# Designing a nanobody against a phage antirepressor KilAC domain

An arginine, long, flexible and positively charged, sits in a loop of the target, a phage antirepressor KilAC domain-containing protein from Morganellaceae. An isoleucine follows it, and tyrosines and glutamines lie nearby.

Target sequence, possibly a single domain of the protein: MKPHKSKHLNELATQKALCITDAAKSLQMKPKAIFSWLQGHDWIYRRIGGKSWVGYQDKIKQDLIKHKVTVVARNDGSEKLTEQVRITPKGLSKLSILVNATC

Starting nanobody: EVQLVESGGGLVQTGDSLRLSCAASGSISSFLEVAWFRQAPGKQRELVARVYSNGIKEYADFAKVRFTISRDTAKQTVYLQMSSLRPEDTAVYYCAVNKGGRHYWGQGTQVTVSS

Co-folded model of the target and the binder:
């Protein structure tokens, strides 16, 4: 029985997913560059008729991307979903490796 | 490159039904999403309905009861069935698809609902 658990894994589990702009800061990339990279490598795409980004399903299943979802109630009792793409800690680590490898 | 051709628009009376068609030049099963939008004079373009590649559908509040989006993958065609039409549904209706992260739009078809 090992007496120590990996503190590194616990810290990764408690880290919050970053919006794409903050992920760019962490990677020392310009925001335009990270959006272009994510779009070009099938991590994100734009929803039709809107400016919002959506993560590809396989990237969500791999826990590389998640969405922050906000539900806004309307006056008629209906609901509207608002979504924002976030880069998970696992996604940020993988992205750091991948963007440096293409240099 | 995806080409989209809408058809089925026209002048109808309040309460009528109308089926819009959107013929696509490629396999619609490969699209990430397919949608119908509309734009009335003096208003911003708004979502009517969309369907994602996994079959999940989203409708605008005004469309939830009266409109149905569907796909026919054998004919590479997307449909919008509209019922109980009202004058406020008067607009140009656009078909749109997302293939590979790129958006493609048709030229639109006019729907006019008279009172």
């Amino acid at each position: 029985m090992k007496p120590h658990k990996s503190k590194h894994l616990n810290e990764l589990a408690t880290q919050k997913a970053l919006c794409i702009t903050d992920a760019a800061k962490s990677l020392q990339m310009k925001p335009k560059a990270i959006f272009s990279w994510l779009q070009g490598h099938d991590w994100i795409y734009r929803r039709i008729g809107g400016k919002s980004w959506v993560g590809y399903q396989d990237k969500i299943k791999q826990d590389l991307i998640k969405h922050k979802v906000t539900v806004v109630a309307r006056n008629d009792g209906s609901e509207k979903l608002t979504e924002q793409v976030r880069i998970t800690p696992k996604g940020l680590s993988k992205l750091s490796i991948l963007v440096n490898a293409t240099c | 490159e995806v080409q989209l051709v809408e058809s089925g628009g026209g002048l109808v009376q309040t309460g009528d039904s109308l089926r819009l068609s959107c013929a696509a030049s490629g396999s619609i099963s490969s699209f990430l999403e397919v949608a119908w939008f509309r734009q009335a004079p003096g208003k911003q373009r708004e979502l009517v309905a969309r369907v994602y590649s996994n079959g999940i559908k989203e409708y605008a509040d005004f469309a939830k009861v009266r409109f149905t989006i569907s796909r026919d993958t054998a004919k590479q065609t997307v449909y919008l069935q509209m019922s109980s039409l009202r004058p406020e549904d008067t607009a140009v209706y656009y078909c749109a698809v997302n293939k590979g992260g790129r958006h493609y739009w048709g030229q639109g078809t006019q729907v006019t609902v008279s009172s």

Residues are numbered sequentially along each chain, not by an antibody scheme. All structures and binding effects here are computed by a model, and none is measured. Each step is compared with the working design, the best so far. At first this is the starting nanobody, which the model cannot place reliably on the target.

## Step 1: Positions 33 and 98

Proline in place of the binder's Glu33 (CDR1), with glycine in place of Asn98 (CDR3), is predicted to be harmful. Proline restricts a backbone and glycine loosens it, but neither design has a dependable pose, so contacts cannot explain the loss. Both replacements are dropped.

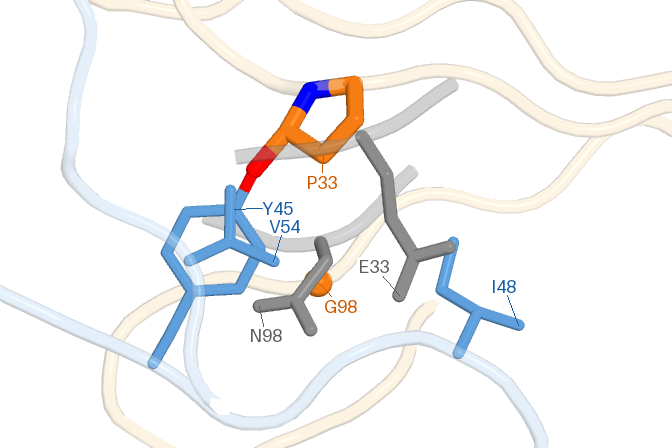
Pro33 and Gly98 near target Tyr45, Ile48 and Val54, with the old binder overlaid on the new pose (old side chains gray, new ones orange, target residues blue). Dashes in these pictures mark polar contacts in a single prediction; the description keeps to bonds found in a majority of the models.

## Step 2: Position 33

With methionine in place of the binder's Glu33, the nanobody is predicted to bind more weakly. A negative charge gives way to a flexible nonpolar chain, but the placement is still too uncertain to interpret. Glu33 stays.

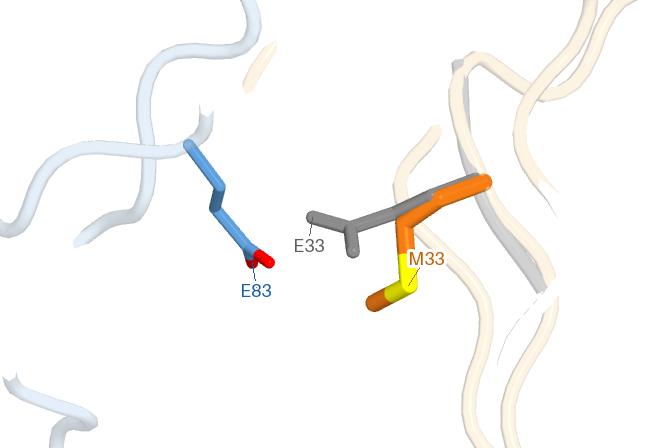
Methionine in place of Glu33 near target Glu83, with the old binder overlaid on the new pose.

## Step 3: Position 33

Leucine in place of the binder's Glu33 is predicted to destabilize the complex. Again there is no reliable pose. Since methionine and leucine both lose on their own, the glutamate's charge or polarity may matter, and it is retained.

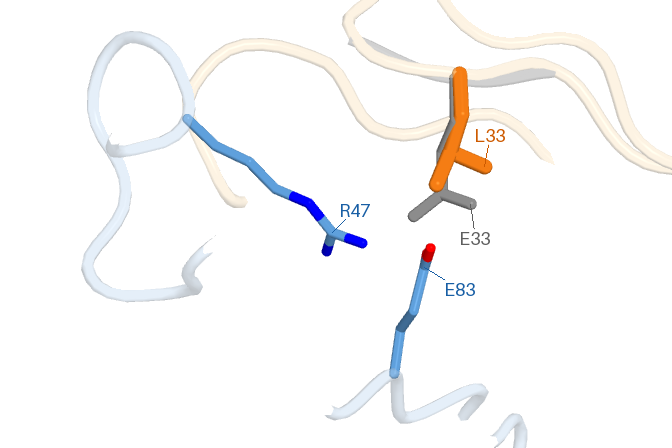
Leucine in place of Glu33 near target Arg47 and Glu83, with the old binder overlaid on the new pose.

## Step 4: Position 52

Glutamate in place of the binder's Tyr52, in CDR2, is predicted to be helpful. A credible pose now appears, in which Glu52 forms a salt bridge with target Arg47. Tyrosine is neutral, whereas a carboxylate complements arginine in both charge and hydrogen bonding, which probably helps settle the nanobody here. Glu52 enters the working design.

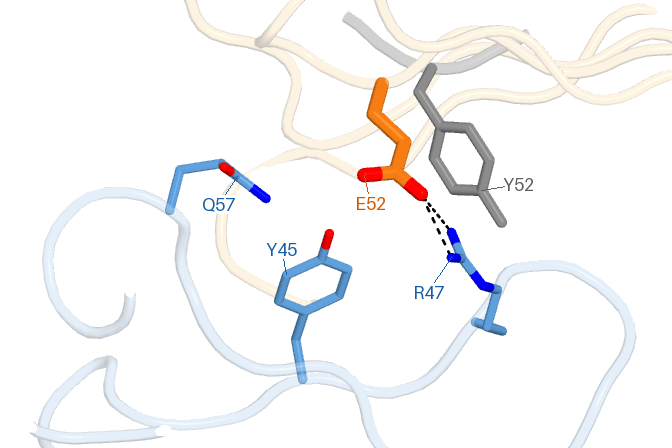
Glutamate in place of Tyr52, with target Tyr45, Arg47 and Gln57.

## Step 5: Position 100

Arginine in place of the binder's Gly100, in CDR3, is predicted to be harmless, though no improvement. Either residue only grazes target Tyr56, so the position seems to lie at the margin of the interface. The working design keeps glycine.

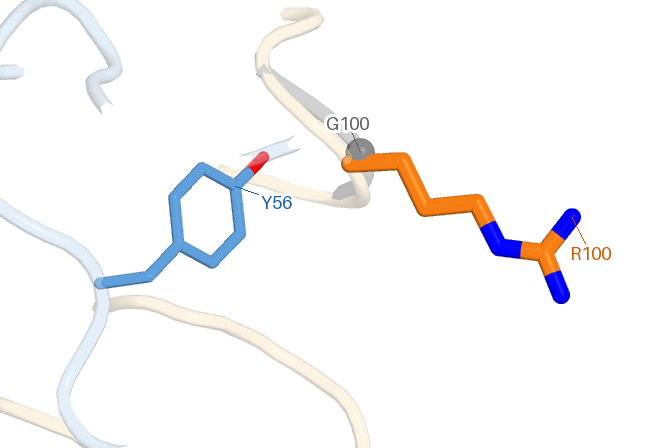
Arginine in place of Gly100, with target Tyr56.

## Step 6: Positions 33 and 101

Leucine in place of the binder's Glu33, together with arginine in place of Gly101 in CDR3, is predicted to be very harmful. The model can no longer place the nanobody with confidence.

In the working design, Glu33 lies against target Arg47 and Ile48, forms a salt bridge with the arginine and hydrogen-bonds to the isoleucine's backbone. Leucine can make neither polar interaction. Gly101 only brushes target Tyr45 and Tyr56. Losing the glutamate is a plausible cause, although the new arginine may contribute. Neither replacement is kept.

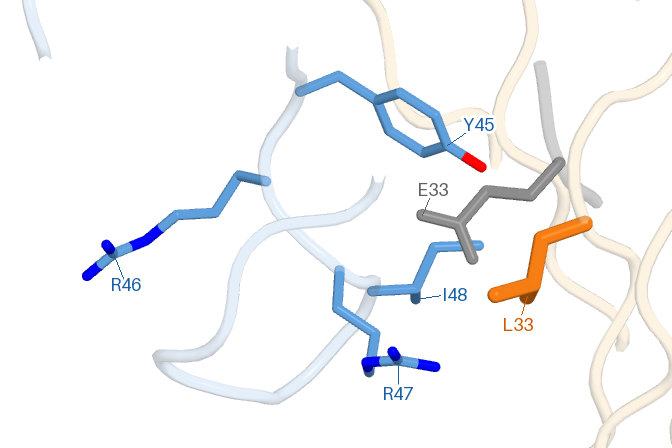
Leucine in place of Glu33, with target Tyr45, Arg46, Arg47 and Ile48.

## Step 7: Positions 96 and 103

Phenylalanine in place of the binder's Ala96 and arginine in place of His103, both in CDR3, are predicted to destabilize the complex severely. The pose becomes unreliable.

Before the change, Ala96 rests against target Ile48, while His103 contacts Arg46 and Ile48 and hydrogen-bonds to the Arg46 backbone. A phenyl ring may not fit where a methyl group does, and arginine would bring positive charge toward the target's own arginines. Either could be responsible, and both are discarded.

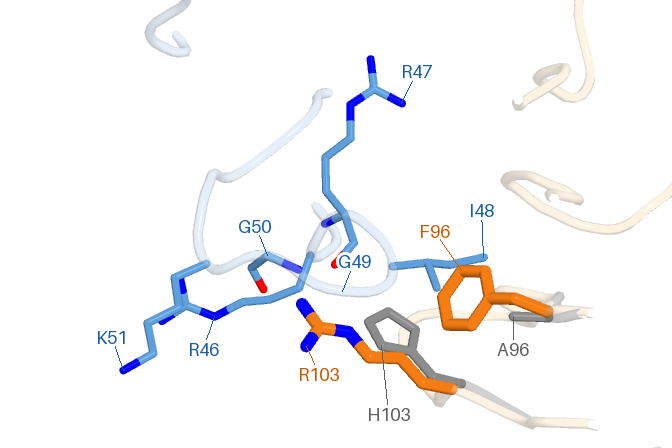
Phe96 and Arg103 overlaid on the earlier design's pose, with target residues Arg46 through Lys51.

## Step 8: Positions 32 and 54

Isoleucine in place of the binder's Leu32 (CDR1), with serine in place of Asn54 (CDR2), is predicted to leave binding about the same. Isoleucine, like leucine, lies against target Tyr45 and Tyr56. Serine stays in contact with target Gln57 but loses asparagine's hydrogen bond to it, suggesting that this bond is dispensable. The working design is unchanged.

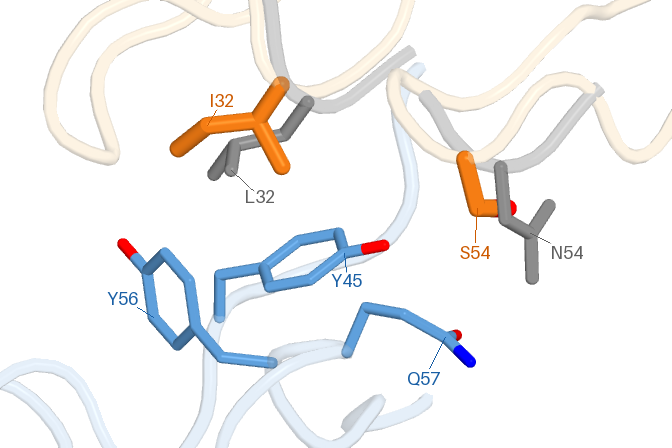
Ile32 and Ser54 in place of Leu32 and Asn54, with target Tyr45, Tyr56 and Gln57.

## Step 9: Positions 50 and 54

In the binder's CDR2, leucine in place of Arg50 and aspartate in place of Asn54 are together predicted to be neutral. Leucine keeps the contact with target Arg47 while removing a positive charge close to it. Elsewhere, binder Glu58 gains a salt bridge with Arg47, and Glu33 meets target Tyr45. Asp54, however, loses the hydrogen bond and most of the contact with target Gln57. Gains and losses may cancel, or each may be small. The pair is not adopted.

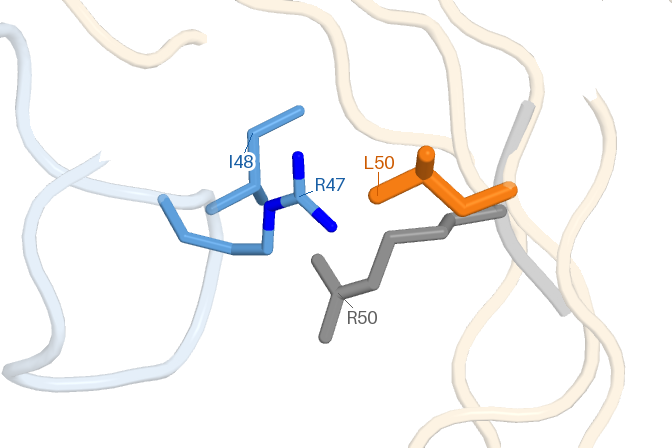
Leucine in place of Arg50, with target Arg47 and Ile48.

## Step 10: Positions 32 and 33

With methionine in place of the binder's Leu32 and isoleucine in place of Glu33, the nanobody is predicted to bind much more weakly. No trustworthy pose remains. The change disturbs both Leu32's contact with target Tyr45 and Tyr56 and Glu33's polar bonds to Arg47 and Ile48. The result fits a need for glutamate at 33, though methionine may share the blame. Both original residues stay.

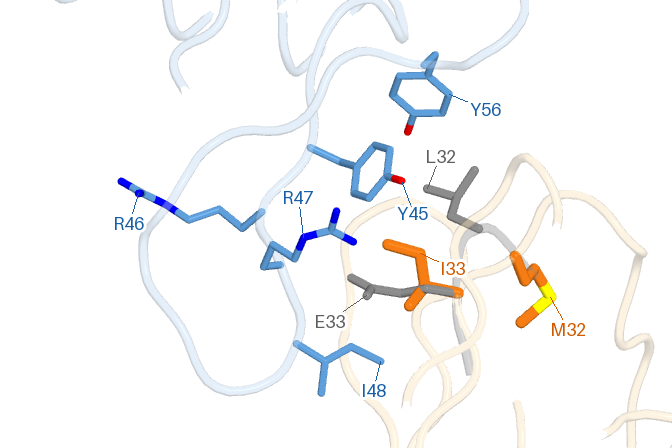
Met32 and Ile33 overlaid on the earlier design's pose, with target Tyr45, Arg46, Arg47, Ile48 and Tyr56.

## Step 11: Positions 97 and 101

Alanine in place of the binder's Val97 and leucine in place of Gly101, both in CDR3, are predicted to stabilize the complex. Residue 97 has only slight contact with target Ile48 before and after. Leucine reaches target Gln39, whereas glycine only skims Tyr45 and Tyr56. The added contact could help, but so could an effect of alanine on the loop's shape. Both join the working design.

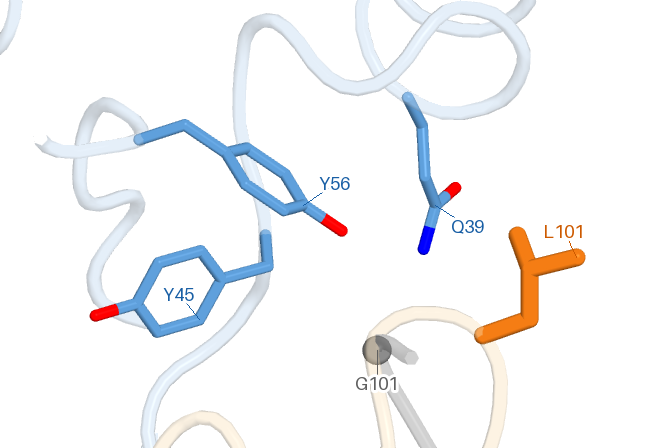
Leucine in place of Gly101, with target Gln39, Tyr45 and Tyr56.

## Step 12: Positions 56 and 98

With lysine in place of the binder's Ile56 (CDR2) and alanine in place of Asn98 (CDR3), the nanobody is predicted to bind more tightly. Neither residue at 56 makes a lasting contact with the target. Asn98 touches target Ile48 and hydrogen-bonds to the Arg46 backbone. Alanine gives up that bond but nestles against both Tyr45 and Ile48, and binder Glu33 gains contact and a hydrogen bond with Tyr45.

The smaller side chain may let the surfaces fit more closely, although an indirect effect of lysine cannot be excluded. Both replacements are carried forward.

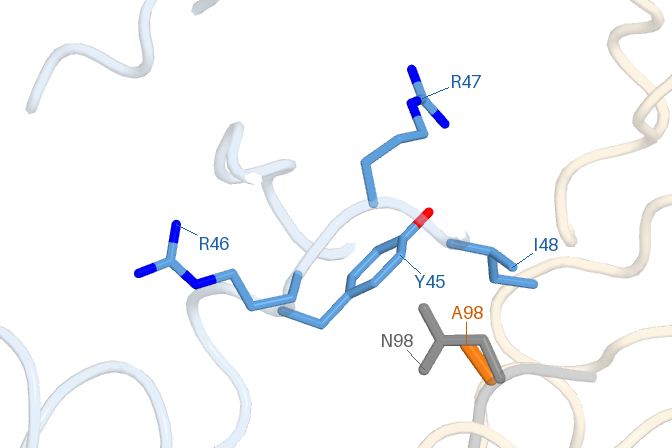
Alanine in place of Asn98, with target Tyr45, Arg46, Arg47 and Ile48.

## Step 13: Position 101

Glycine in place of the binder's Leu101, a reversal of the earlier replacement, is predicted to be harmless. Firm contact with target Gln39 gives way to glancing contact with Gln39, Tyr45 and Tyr56. Leucine therefore seems to add little here, which hints that Ala97 mattered in step 11, though the design has since changed. With nothing gained, Leu101 stays.

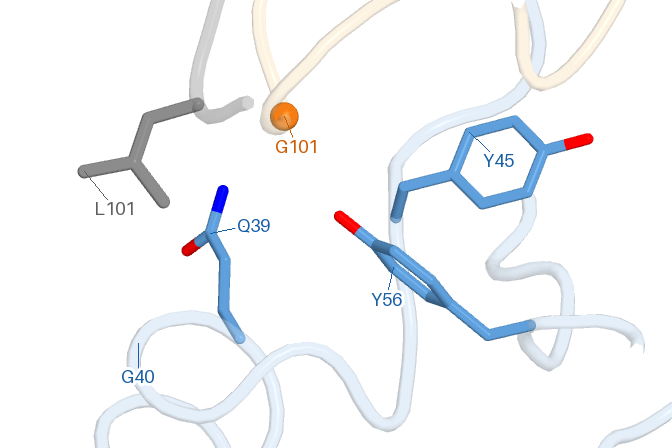
Glycine in place of Leu101, with target Gln39, Gly40, Tyr45 and Tyr56.

## Step 14: Positions 34 and 52

Alanine in place of the binder's Val34 (CDR1) and alanine in place of Glu52 are predicted to be harmful as a pair. Residue 34 remains at the fringe of target Ile48, but Ala52 loses the salt bridge to Arg47 and makes no consistent contact. That loss is the likelier cause given step 4, although shrinking Val34 could also unsettle the nanobody's own packing. The pair is rejected.

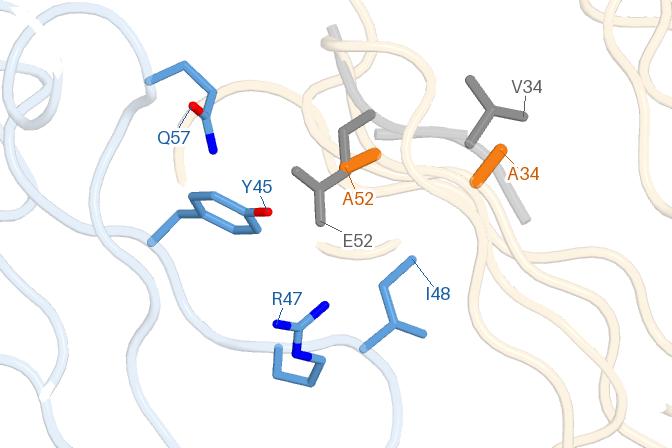
Ala34 and Ala52 in place of Val34 and Glu52, with target Tyr45, Arg47, Ile48 and Gln57.

## Step 15: Position 32

Methionine in place of the binder's Leu32, this time alone, is predicted to destabilize the complex. Both residues lie against target Tyr45 and Tyr56, so the contacts do not explain the difference. Because isoleucine is tolerated in step 8, a compact branched chain may suit these rings better than a long flexible one. Leu32 is retained.

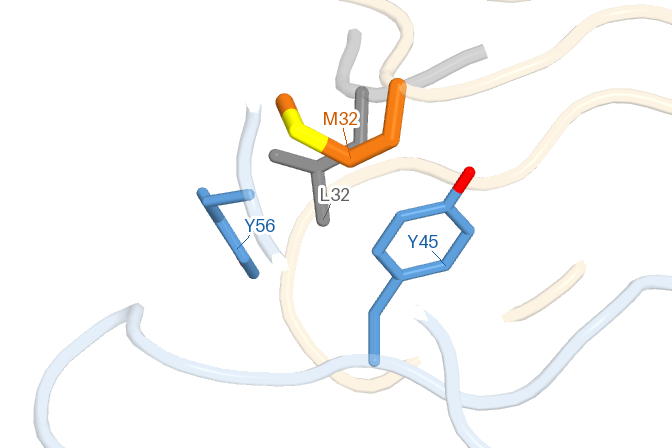
Methionine in place of Leu32, with target Tyr45 and Tyr56.

## Step 16: Positions 34 and 98

With threonine in place of the binder's Val34 and valine in place of Ala98, the nanobody is predicted to bind more weakly. The partners are unchanged: residue 34 grazes target Ile48, and residue 98 sits against Tyr45 and Ile48. Valine may crowd a space that suits alanine, or threonine's hydroxyl may sit poorly where valine was. Neither is kept.

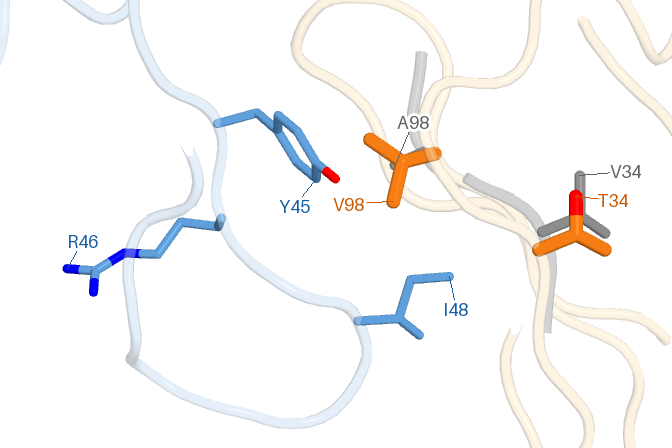
Thr34 and Val98 in place of Val34 and Ala98, with target Tyr45, Arg46 and Ile48.

## The resulting design

The best design is the one from step 12, carrying Glu52, Lys56, Ala97, Ala98 and Leu101. It is predicted to bind much more tightly than the starting nanobody, with moderate confidence in the modelled interface.

Its sequence: EVQLVESGGGLVQTGDSLRLSCAASGSISSFLEVAWFRQAPGKQRELVARVESNGKKEYADFAKVRFTISRDTAKQTVYLQMSSLRPEDTAVYYCAAAKGLRHYWGQGTQVTVSS

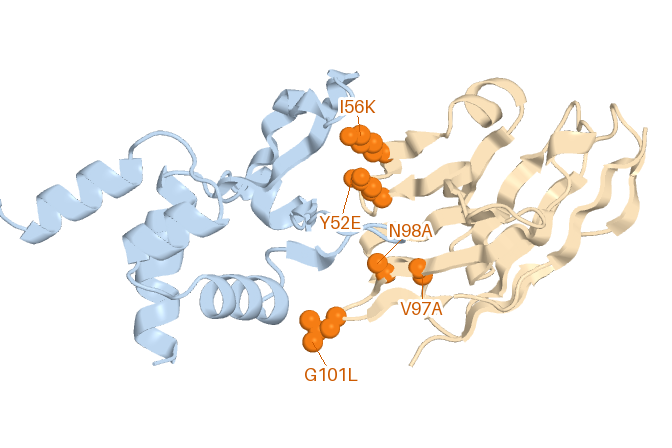
The whole final complex, with the target pale blue, the binder pale orange and side chains that differ from the start as orange spheres.

## What this target wants from a binder

The predictions favor acidic side chains around target Arg47. Binder Glu52 and Glu33 both form salt bridges with it, and Glu33 also hydrogen-bonds to target Tyr45 and the Ile48 backbone.

They also favor a close, largely nonpolar fit around target Ile48, supplied by binder Ala96, Ala98, His103 and the framework residues Phe37 and Trp105. His103 adds a hydrogen bond to the target's Arg46 backbone. Against target Tyr45 and Tyr56, binder position 32 appears to suit leucine or isoleucine. Positions 50, 54, 100 and 101 seem more permissive.

The clearest replacements to avoid are nonpolar residues at 33 and methionine at 32. Removing Glu52, enlarging Ala96 or Ala98, replacing Val34, and putting arginine at 101 or 103 also call for caution, though each is predicted to be harmful only as part of a pair.